The target is a peptidase S24/S26A/S26B/S26C domain-containing protein from Nitrospirota, possibly a single domain of it, and the binder is a 116-residue nanobody.

Target sequence: MLLRTPPIKPERLGKANYFALRVRGDSMIGAGINEDDHVIVQQQETARNGDIVVALLGDETTVKFLRISGKELFLEAANPAYPPIPFTAKAHEPKILGRVVGLYRSIP

Starting nanobody: EVKLVESGGGLVQPGGSLRLSCAASGSLSNFLAVGWYRQTPGKQRDLVADILVGDRIHYGDSVKGRFTISRDNTKNTVYLQMNSLKPEDTAVYYCYGRDYDLDKYWGQGTQVTVSS

Folding the sequences together gives this model.
Amino acid sequence: MLLRTPPIKPERLGKANYFALRVRGDSMIGAGINEDDHVIVQQQETARNGDIVVALLGDETTVKFLRISGKELFLEAANPAYPPIPFTAKAHEPKILGRVVGLYRSIP
Amino acid sequence: EVKLVESGGGLVQPGGSLRLSCAASGSLSNFLAVGWYRQTPGKQRDLVADILVGDRIHYGDSVKGRFTISRDNTKNTVYLQMNSLKPEDTAVYYCYGRDYDLDKYWGQGTQVTVSS
Repeated sequence: MLLRTPPIKPERLGKANYFALRVRGDSMIGAGINEDDHVIVQQQETARNGDIVVALLGDETTVKFLRISGKELFLEAANPAYPPIPFTAKAHEPKILGRVVGLYRSIP
Repeated sequence: EVKLVESGGGLVQPGGSLRLSCAASGSLSNFLAVGWYRQTPGKQRDLVADILVGDRIHYGDSVKGRFTISRDNTKNTVYLQMNSLKPEDTAVYYCYGRDYDLDKYWGQGTQVTVSS
């Protein structure tokens, strides 16, 4: 495997498109995703319970677990300092941009 | 640094139309999201429309069916065609973008006033 720099813009790899995003903040440290990591995101509009997704909340971007409990959908951090974000709130209606499938981290 | 500059605002009668333009100083392909928000005095900015990665388009409920967002990647310009304008559409309209480094960009805004 020779990829050392993640793709920044959407790029077709096989049958799917992928992009990378730099992580801001610490909401996913419990999942091993740290600030300034780059997550590799498979571009897709849907996800399953337990997937780590990138979503837009209005003009803000977040990386979270997608949780499905009965008919309820919400975004959950891997950090107890962050409360869950339900999909039912109009001001917080998330738009899934894709599923996290990997990450890169710079080693100083 | 990318800059976003809006144009096309103005005064229009109810039922009229306007087309807003947002010129980016860099490539629109650098954005995972581009679009338009609007703000009336004393209120938060509300989503009007955006174009997300994968060319997914969303509209705010109050403008769906009346407004159309589009973009021209060769001109690095985002458009908002506003039809059937109502007094409730009176606001400052802001272009925004979110790049793949998650930096946020806002234009200076353009006033749209719908009044008889």

The site spans several strands and their neighboring loops. Target residues Pro10, Phe19, Leu21, Leu56 and Leu97 offer nonpolar surface, bordered by basic Lys9, Arg24 and Lys95 and acidic Glu45, Asp59 and Glu60. Numbering is sequential along each chain, not by an antibody scheme. All structures and outcomes here are model predictions, untested by experiment. Each mutant is compared with the parent sequence, meaning the best design up to that point.

With glycine in place of Tyr100 in CDR3, the binder is predicted to lose affinity. The tyrosine rests against target Lys9, Pro10, Phe19 and Leu21, whereas the mutant has no reliable bound structure. Glycine removes the ring and loosens the backbone, and either could be costly.

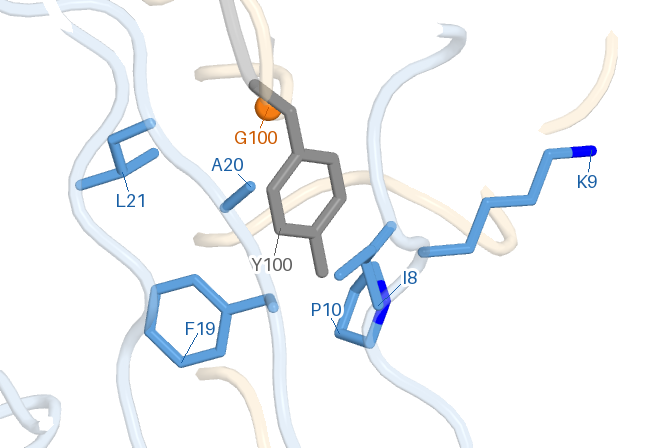
Glycine in place of binder Tyr100 near target Lys9, Pro10, Phe19 and Leu21, with the old side chain gray, the new residue orange and the target blue. Throughout, dashed lines are the polar contacts of just the one model drawn; the description keeps to bonds found in a majority of the models.

According to the model, lysine in place of Tyr96 together with tryptophan in place of Tyr100 decreases binding. Tyr96 only grazes target Gly58 and Asp59, while Tyr100 covers the nonpolar patch. The mutant cannot be placed with confidence, and the pairing leaves the responsible swap unidentified.

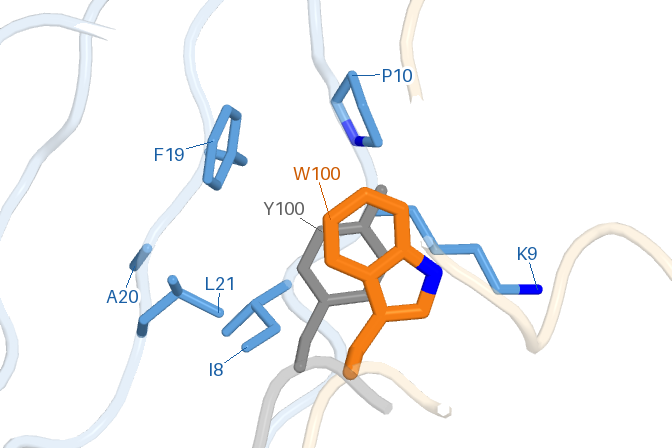
Tryptophan in place of binder Tyr100, beside target Pro10, Phe19 and Leu21.

Glutamine in place of Asn30 in CDR1, with leucine in place of Gly54 in CDR2, falls far below the parent sequence in predicted binding. Asn30 hydrogen-bonds to target Lys9, and Gly54 just brushes Gln43. No dependable complex emerges. A longer amide might misplace the hydrogen bond, or leucine might strain a loop that needs glycine.

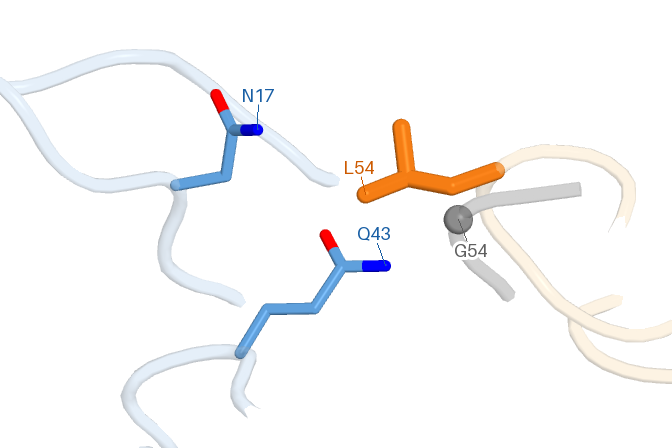
Leucine in place of binder Gly54, near target Asn17 and Gln43.

With aspartate in place of Leu52 and leucine in place of Gly54, expected affinity drops sharply. Leu52 lies against target Leu56, Lys95 and Leu97, and the mutant again lacks a trustworthy bound structure. A carboxylate is expensive to bury between leucines, although the swap at 54, shared with the previous mutant, could also explain the loss.

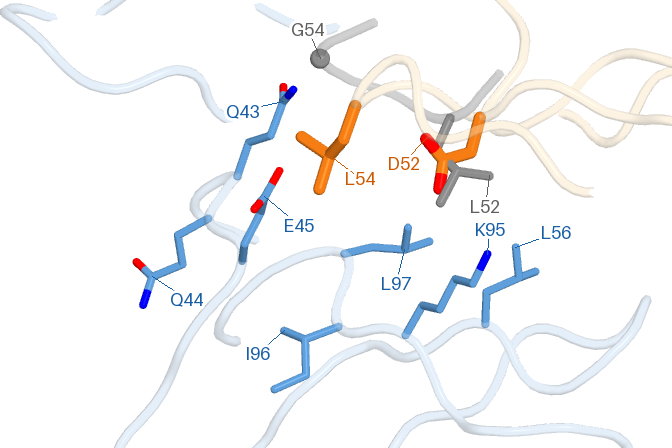
Aspartate and leucine in place of binder Leu52 and Gly54, near target Gln43, Leu56, Lys95 and Leu97.

After isoleucine is put in place of both Leu28 and Leu52, the binder is predicted to gain affinity. Position 28 has no lasting target contact before or after. Ile52 keeps the same partners as leucine, and binder Leu32 now reaches target Leu56. Branching nearer the backbone may improve the fit, though an indirect effect from position 28 is possible. Both swaps enter the parent sequence.

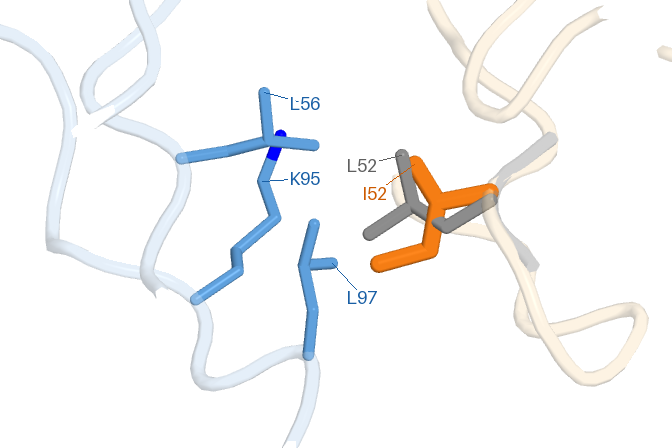
Isoleucine in place of binder Leu52, beside target Leu56, Lys95 and Leu97.

The model indicates that asparagine in place of Asp50, with glutamate in place of Asp103, greatly decreases binding. Glu103 preserves the salt bridge to target Arg24, but neutral Asn50 gives up the one to Lys95 and only skims Leu56. Binder Ile52 also leaves Lys95, Leu32 leaves Leu56, and Tyr37 loses its hydrogen bond to the Gly58 backbone. The missing charge at 50 is the likelier cause, but is not tested alone.

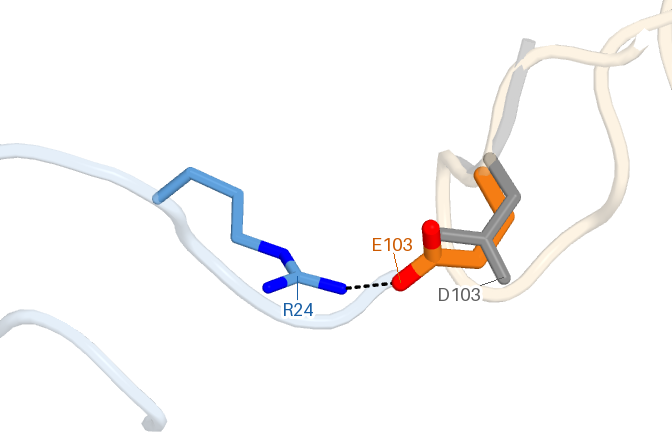
Glutamate in place of binder Asp103, beside target Arg24.

Proline in place of Arg98 underperforms the parent sequence in predicted binding. The arginine forms a salt bridge with target Glu60 and a hydrogen bond to the Asp59 backbone, while proline scarcely reaches Thr61. Binder Lys104 loses its salt bridge to Asp59, and Leu32 and Ile52 come off Leu56, with Leu32 moving onto Phe19 and Leu97. Such scattered changes suggest that proline distorts CDR3.

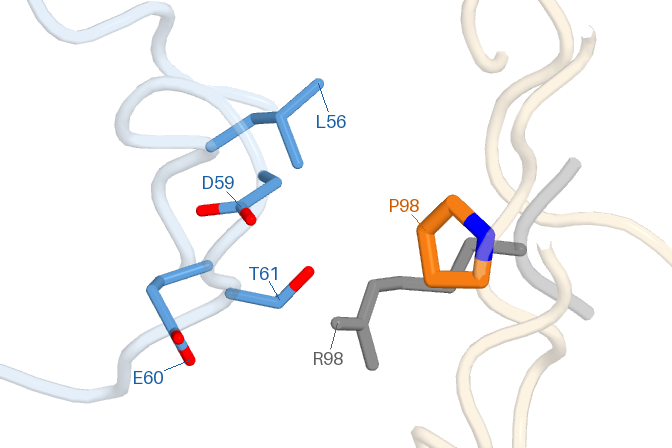
Proline in place of binder Arg98, near target Asp59, Glu60 and Thr61.

With isoleucine in place of Asp103, computed affinity holds roughly steady. The salt bridge to target Arg24 gives way to a glancing contact. Elsewhere, binder Arg98 gains contact with Thr61 and Tyr37 loses its bond to the Gly58 backbone. The ion pair appears dispensable, perhaps because pairing the charges hardly repays their loss of water. The parent sequence keeps aspartate.

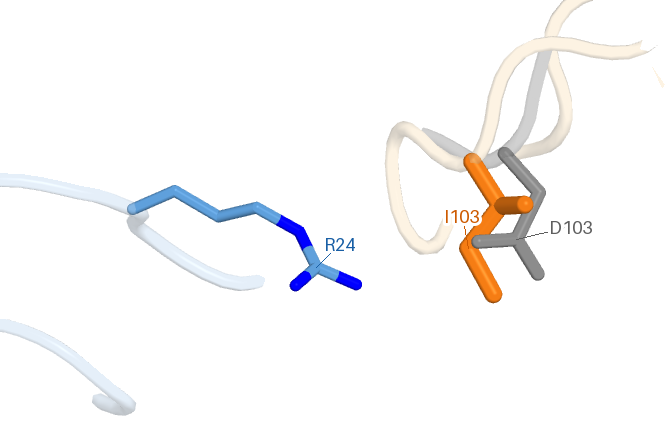
Isoleucine in place of binder Asp103, beside target Arg24.

Given arginine in place of His58 and lysine in place of Tyr96, the binder is expected to gain affinity. His58 leans on target Lys95, whereas arginine hydrogen-bonds to the backbone of target Gly58. In the current parent sequence, Tyr96 lies against Asp59 and bonds to its backbone; lysine forms a salt bridge with that residue.

Binder Tyr100 also gains a backbone-to-backbone hydrogen bond with target Arg22, while Tyr37 loses its bonds to the Gly58 and Asp59 backbone and Leu32 leaves Leu56. Positive side chains plausibly suit this acidic loop, though neither swap can take sole credit. Both are carried forward.

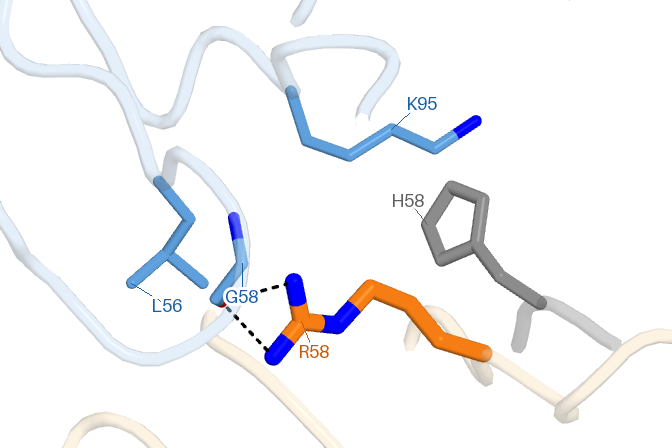
Arginine in place of binder His58, near target Leu56, Gly58 and Lys95.

In the model, tryptophan in place of Tyr100, this time alone, decreases binding. Both rings contact target Ile8, Lys9, Pro10 and Phe19, but the mutant lacks the backbone bond to Arg22. Binder Val53 leaves Phe19 and Leu102 leaves Leu21, although Asn30 regains a hydrogen bond to Lys9. The larger ring probably displaces its neighbors, which may also help explain the earlier mutant pairing it with Lys96.

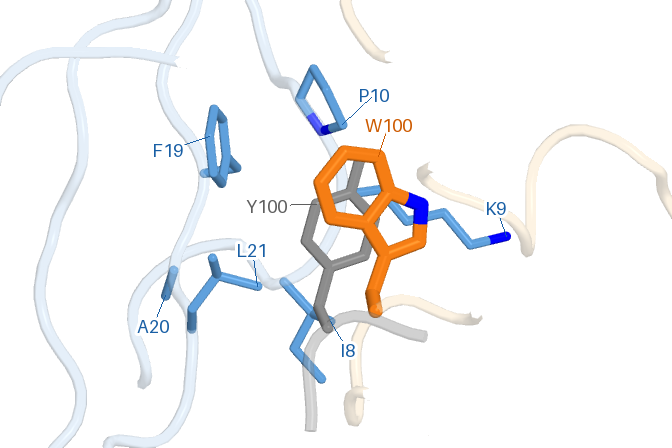
Tryptophan in place of binder Tyr100, near target Ile8, Lys9, Pro10 and Phe19.

Glutamine in place of Leu102 outperforms the parent sequence in predicted binding. Leucine touches target Leu21, Arg24 and Thr61. Glutamine stays against Leu21 and Arg24 while hydrogen-bonding to Thr61 and the Arg22 backbone. Binder Arg58 also gains contact with Lys95, and Val53 leaves Gln43. The amide seems to satisfy polar groups that leucine cannot, without sacrificing much packing. The swap is kept.

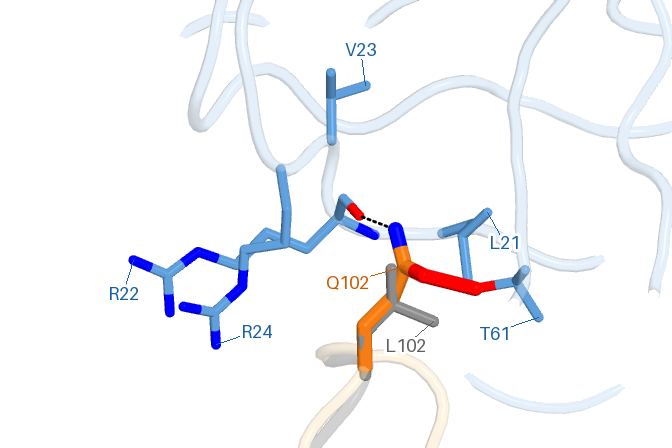
Glutamine in place of binder Leu102, among target Leu21, Arg22, Arg24 and Thr61.

With leucine in place of Arg98, predicted affinity goes up. Arginine's salt bridge to target Glu60, bond to the Asp59 backbone and contact with Thr61 all disappear. Leucine instead rests against Glu60, as binder Lys104 now does too. With Lys96 and Lys104 already facing the acidic loop, another positive charge may be redundant, and leucine fills space without proline's backbone constraint. Leu98 joins the parent sequence.

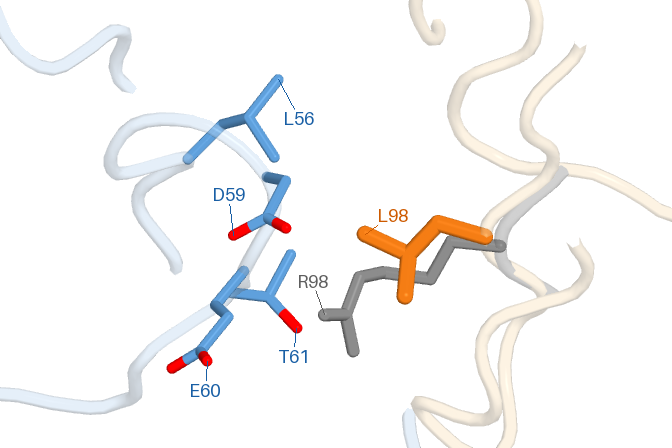
Leucine in place of binder Arg98, near target Asp59, Glu60 and Thr61.

After aspartate is put in place of Asn30 and valine in place of Tyr100, the binder shows a computed loss of affinity. Despite its complementary charge, Asp30 does not sustain asparagine's contact with target Lys9. Valine retains the backbone bond to Arg22 but not the packing on Ile8, Lys9, Pro10 and Phe19. Binder Leu32 shifts from Thr61 to Phe19, and Val53 from Pro10 to Gln43. Valine is probably too small, though either swap may contribute.

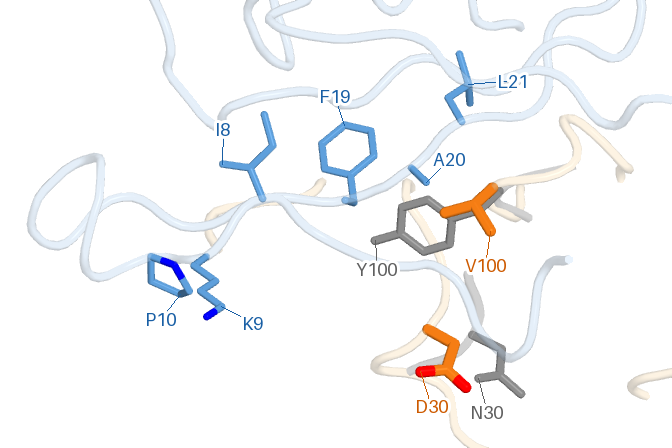
Aspartate and valine in place of binder Asn30 and Tyr100, near target Lys9, Pro10 and Phe19.

According to the prediction, valine in place of Ile52 with arginine in place of Lys104 weakens binding. Valine keeps the contact with target Leu56 and adds Leu97. Arginine keeps the salt bridges to Asp59 and Glu60 but loses lysine's close packing against them. That packing may matter, but the contacts do not clearly account for the result.

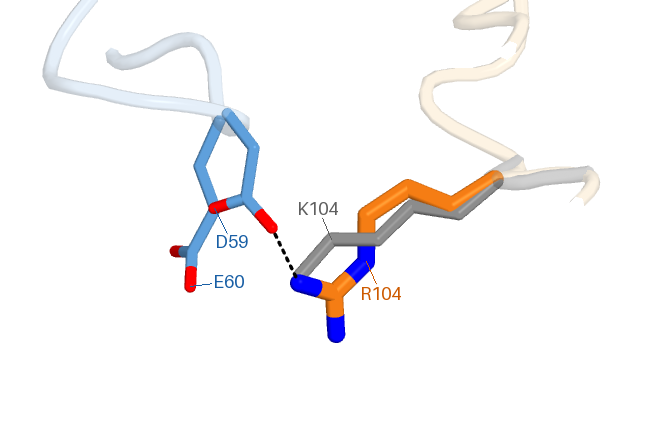
Arginine in place of binder Lys104, beside target Asp59 and Glu60.

Asparagine in place of Arg56, with phenylalanine in place of Tyr100, trails the parent sequence by a wide margin in predicted binding. Arg56 lies along target Glu45, forms a salt bridge with it and hydrogen-bonds to the Ile96 backbone. The mutant yields no convincing complex. Short, neutral asparagine is unlikely to reproduce these interactions, while phenylalanine removes only a hydroxyl. Suspicion therefore falls on position 56, without proof.

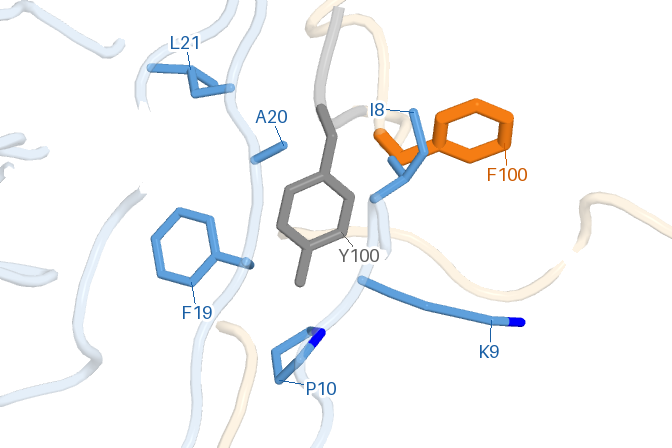
Phenylalanine in place of binder Tyr100, laid onto the parent sequence's bound structure, near target Ile8, Lys9, Pro10 and Phe19.

With glutamine in place of Leu32, expected affinity falls steeply. Leucine sits against target Thr61, whereas glutamine makes only marginal contact with Leu21, Thr61 and Leu97, and binder Val53 loses Pro10. Unlike at position 102, the amide finds no hydrogen-bond partner on the target, so it probably pays for entering nonpolar surroundings with nothing in return.

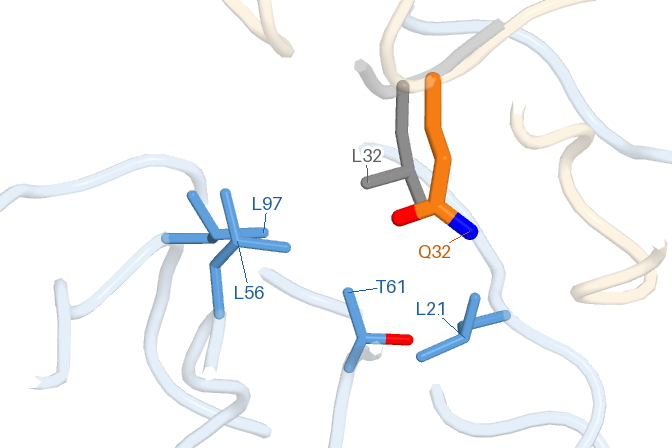
Glutamine in place of binder Leu32, among target Leu21, Leu56, Thr61 and Leu97.

Given proline in place of Asp103, the binder is predicted to suffer a large loss of affinity. The salt bridge to target Arg24 vanishes, and proline makes no stable contact. Binder Leu98 leaves Glu60, though Leu32 gains Leu97 and Lys96 pairs with Asp59. Since isoleucine shed the same salt bridge harmlessly in an earlier parent sequence, the likelier problem is proline's restriction of the CDR3 backbone.

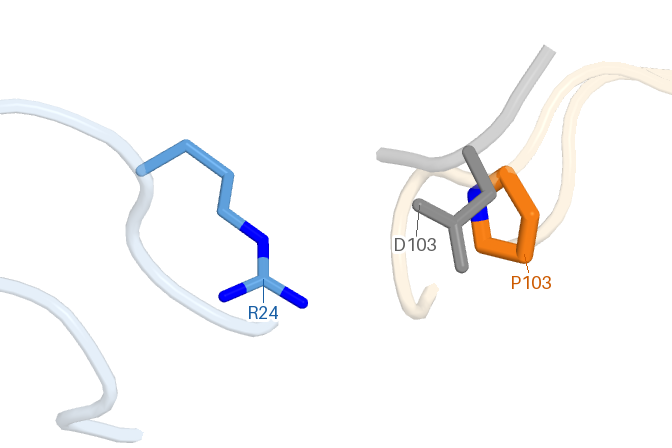
Proline in place of binder Asp103, near target Arg24.

The best design overall carries Ile28, Ile52, Arg58, Lys96, Leu98 and Gln102. Its predicted binding is far better than that of the starting nanobody, and its interface is modelled with confidence.

Final nanobody: EVKLVESGGGLVQPGGSLRLSCAASGSISNFLAVGWYRQTPGKQRDLVADIIVGDRIRYGDSVKGRFTISRDNTKNTVYLQMNSLKPEDTAVYYCKGLDYDQDKYWGQGTQVTVSS

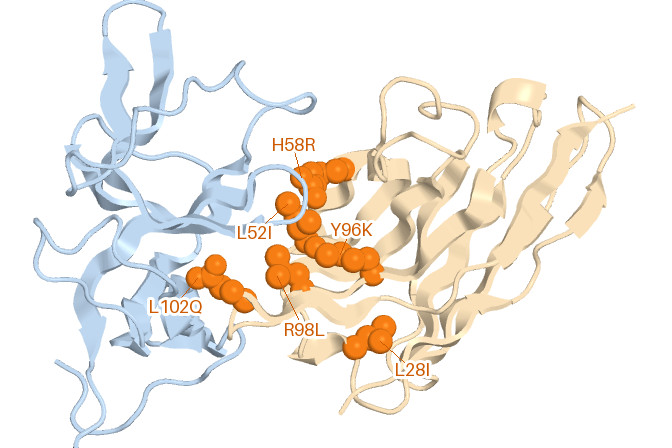
The final complex, with the target pale blue, the binder pale orange and the side chains that differ from the start as orange spheres.

The predictions favor a binder that covers this target's nonpolar surface with closely fitting side chains: tyrosine at 100 against Ile8, Lys9, Pro10 and Phe19, valine at 53 against Pro10, Phe19 and Leu97, isoleucine at 52 against Leu56, and leucine at 32 against Thr61. Glutamine suits position 102, where it can both pack and hydrogen-bond. Around the edge, the favored design has Arg56 paired with target Glu45, Arg58 bonded to the Gly58 backbone, and Lys96 and Lys104 at the Asp59–Glu60 loop. Not every salt bridge is needed, since leucine improves on arginine at 98 and isoleucine matches aspartate at 103.

The predictions disfavor proline at 98 or 103, glutamine at 32, and glycine or tryptophan at 100. On the less certain evidence of paired swaps, they also favor retaining Asn30, Asp50, Gly54, Arg56 and Lys104, and keeping charge out of position 52.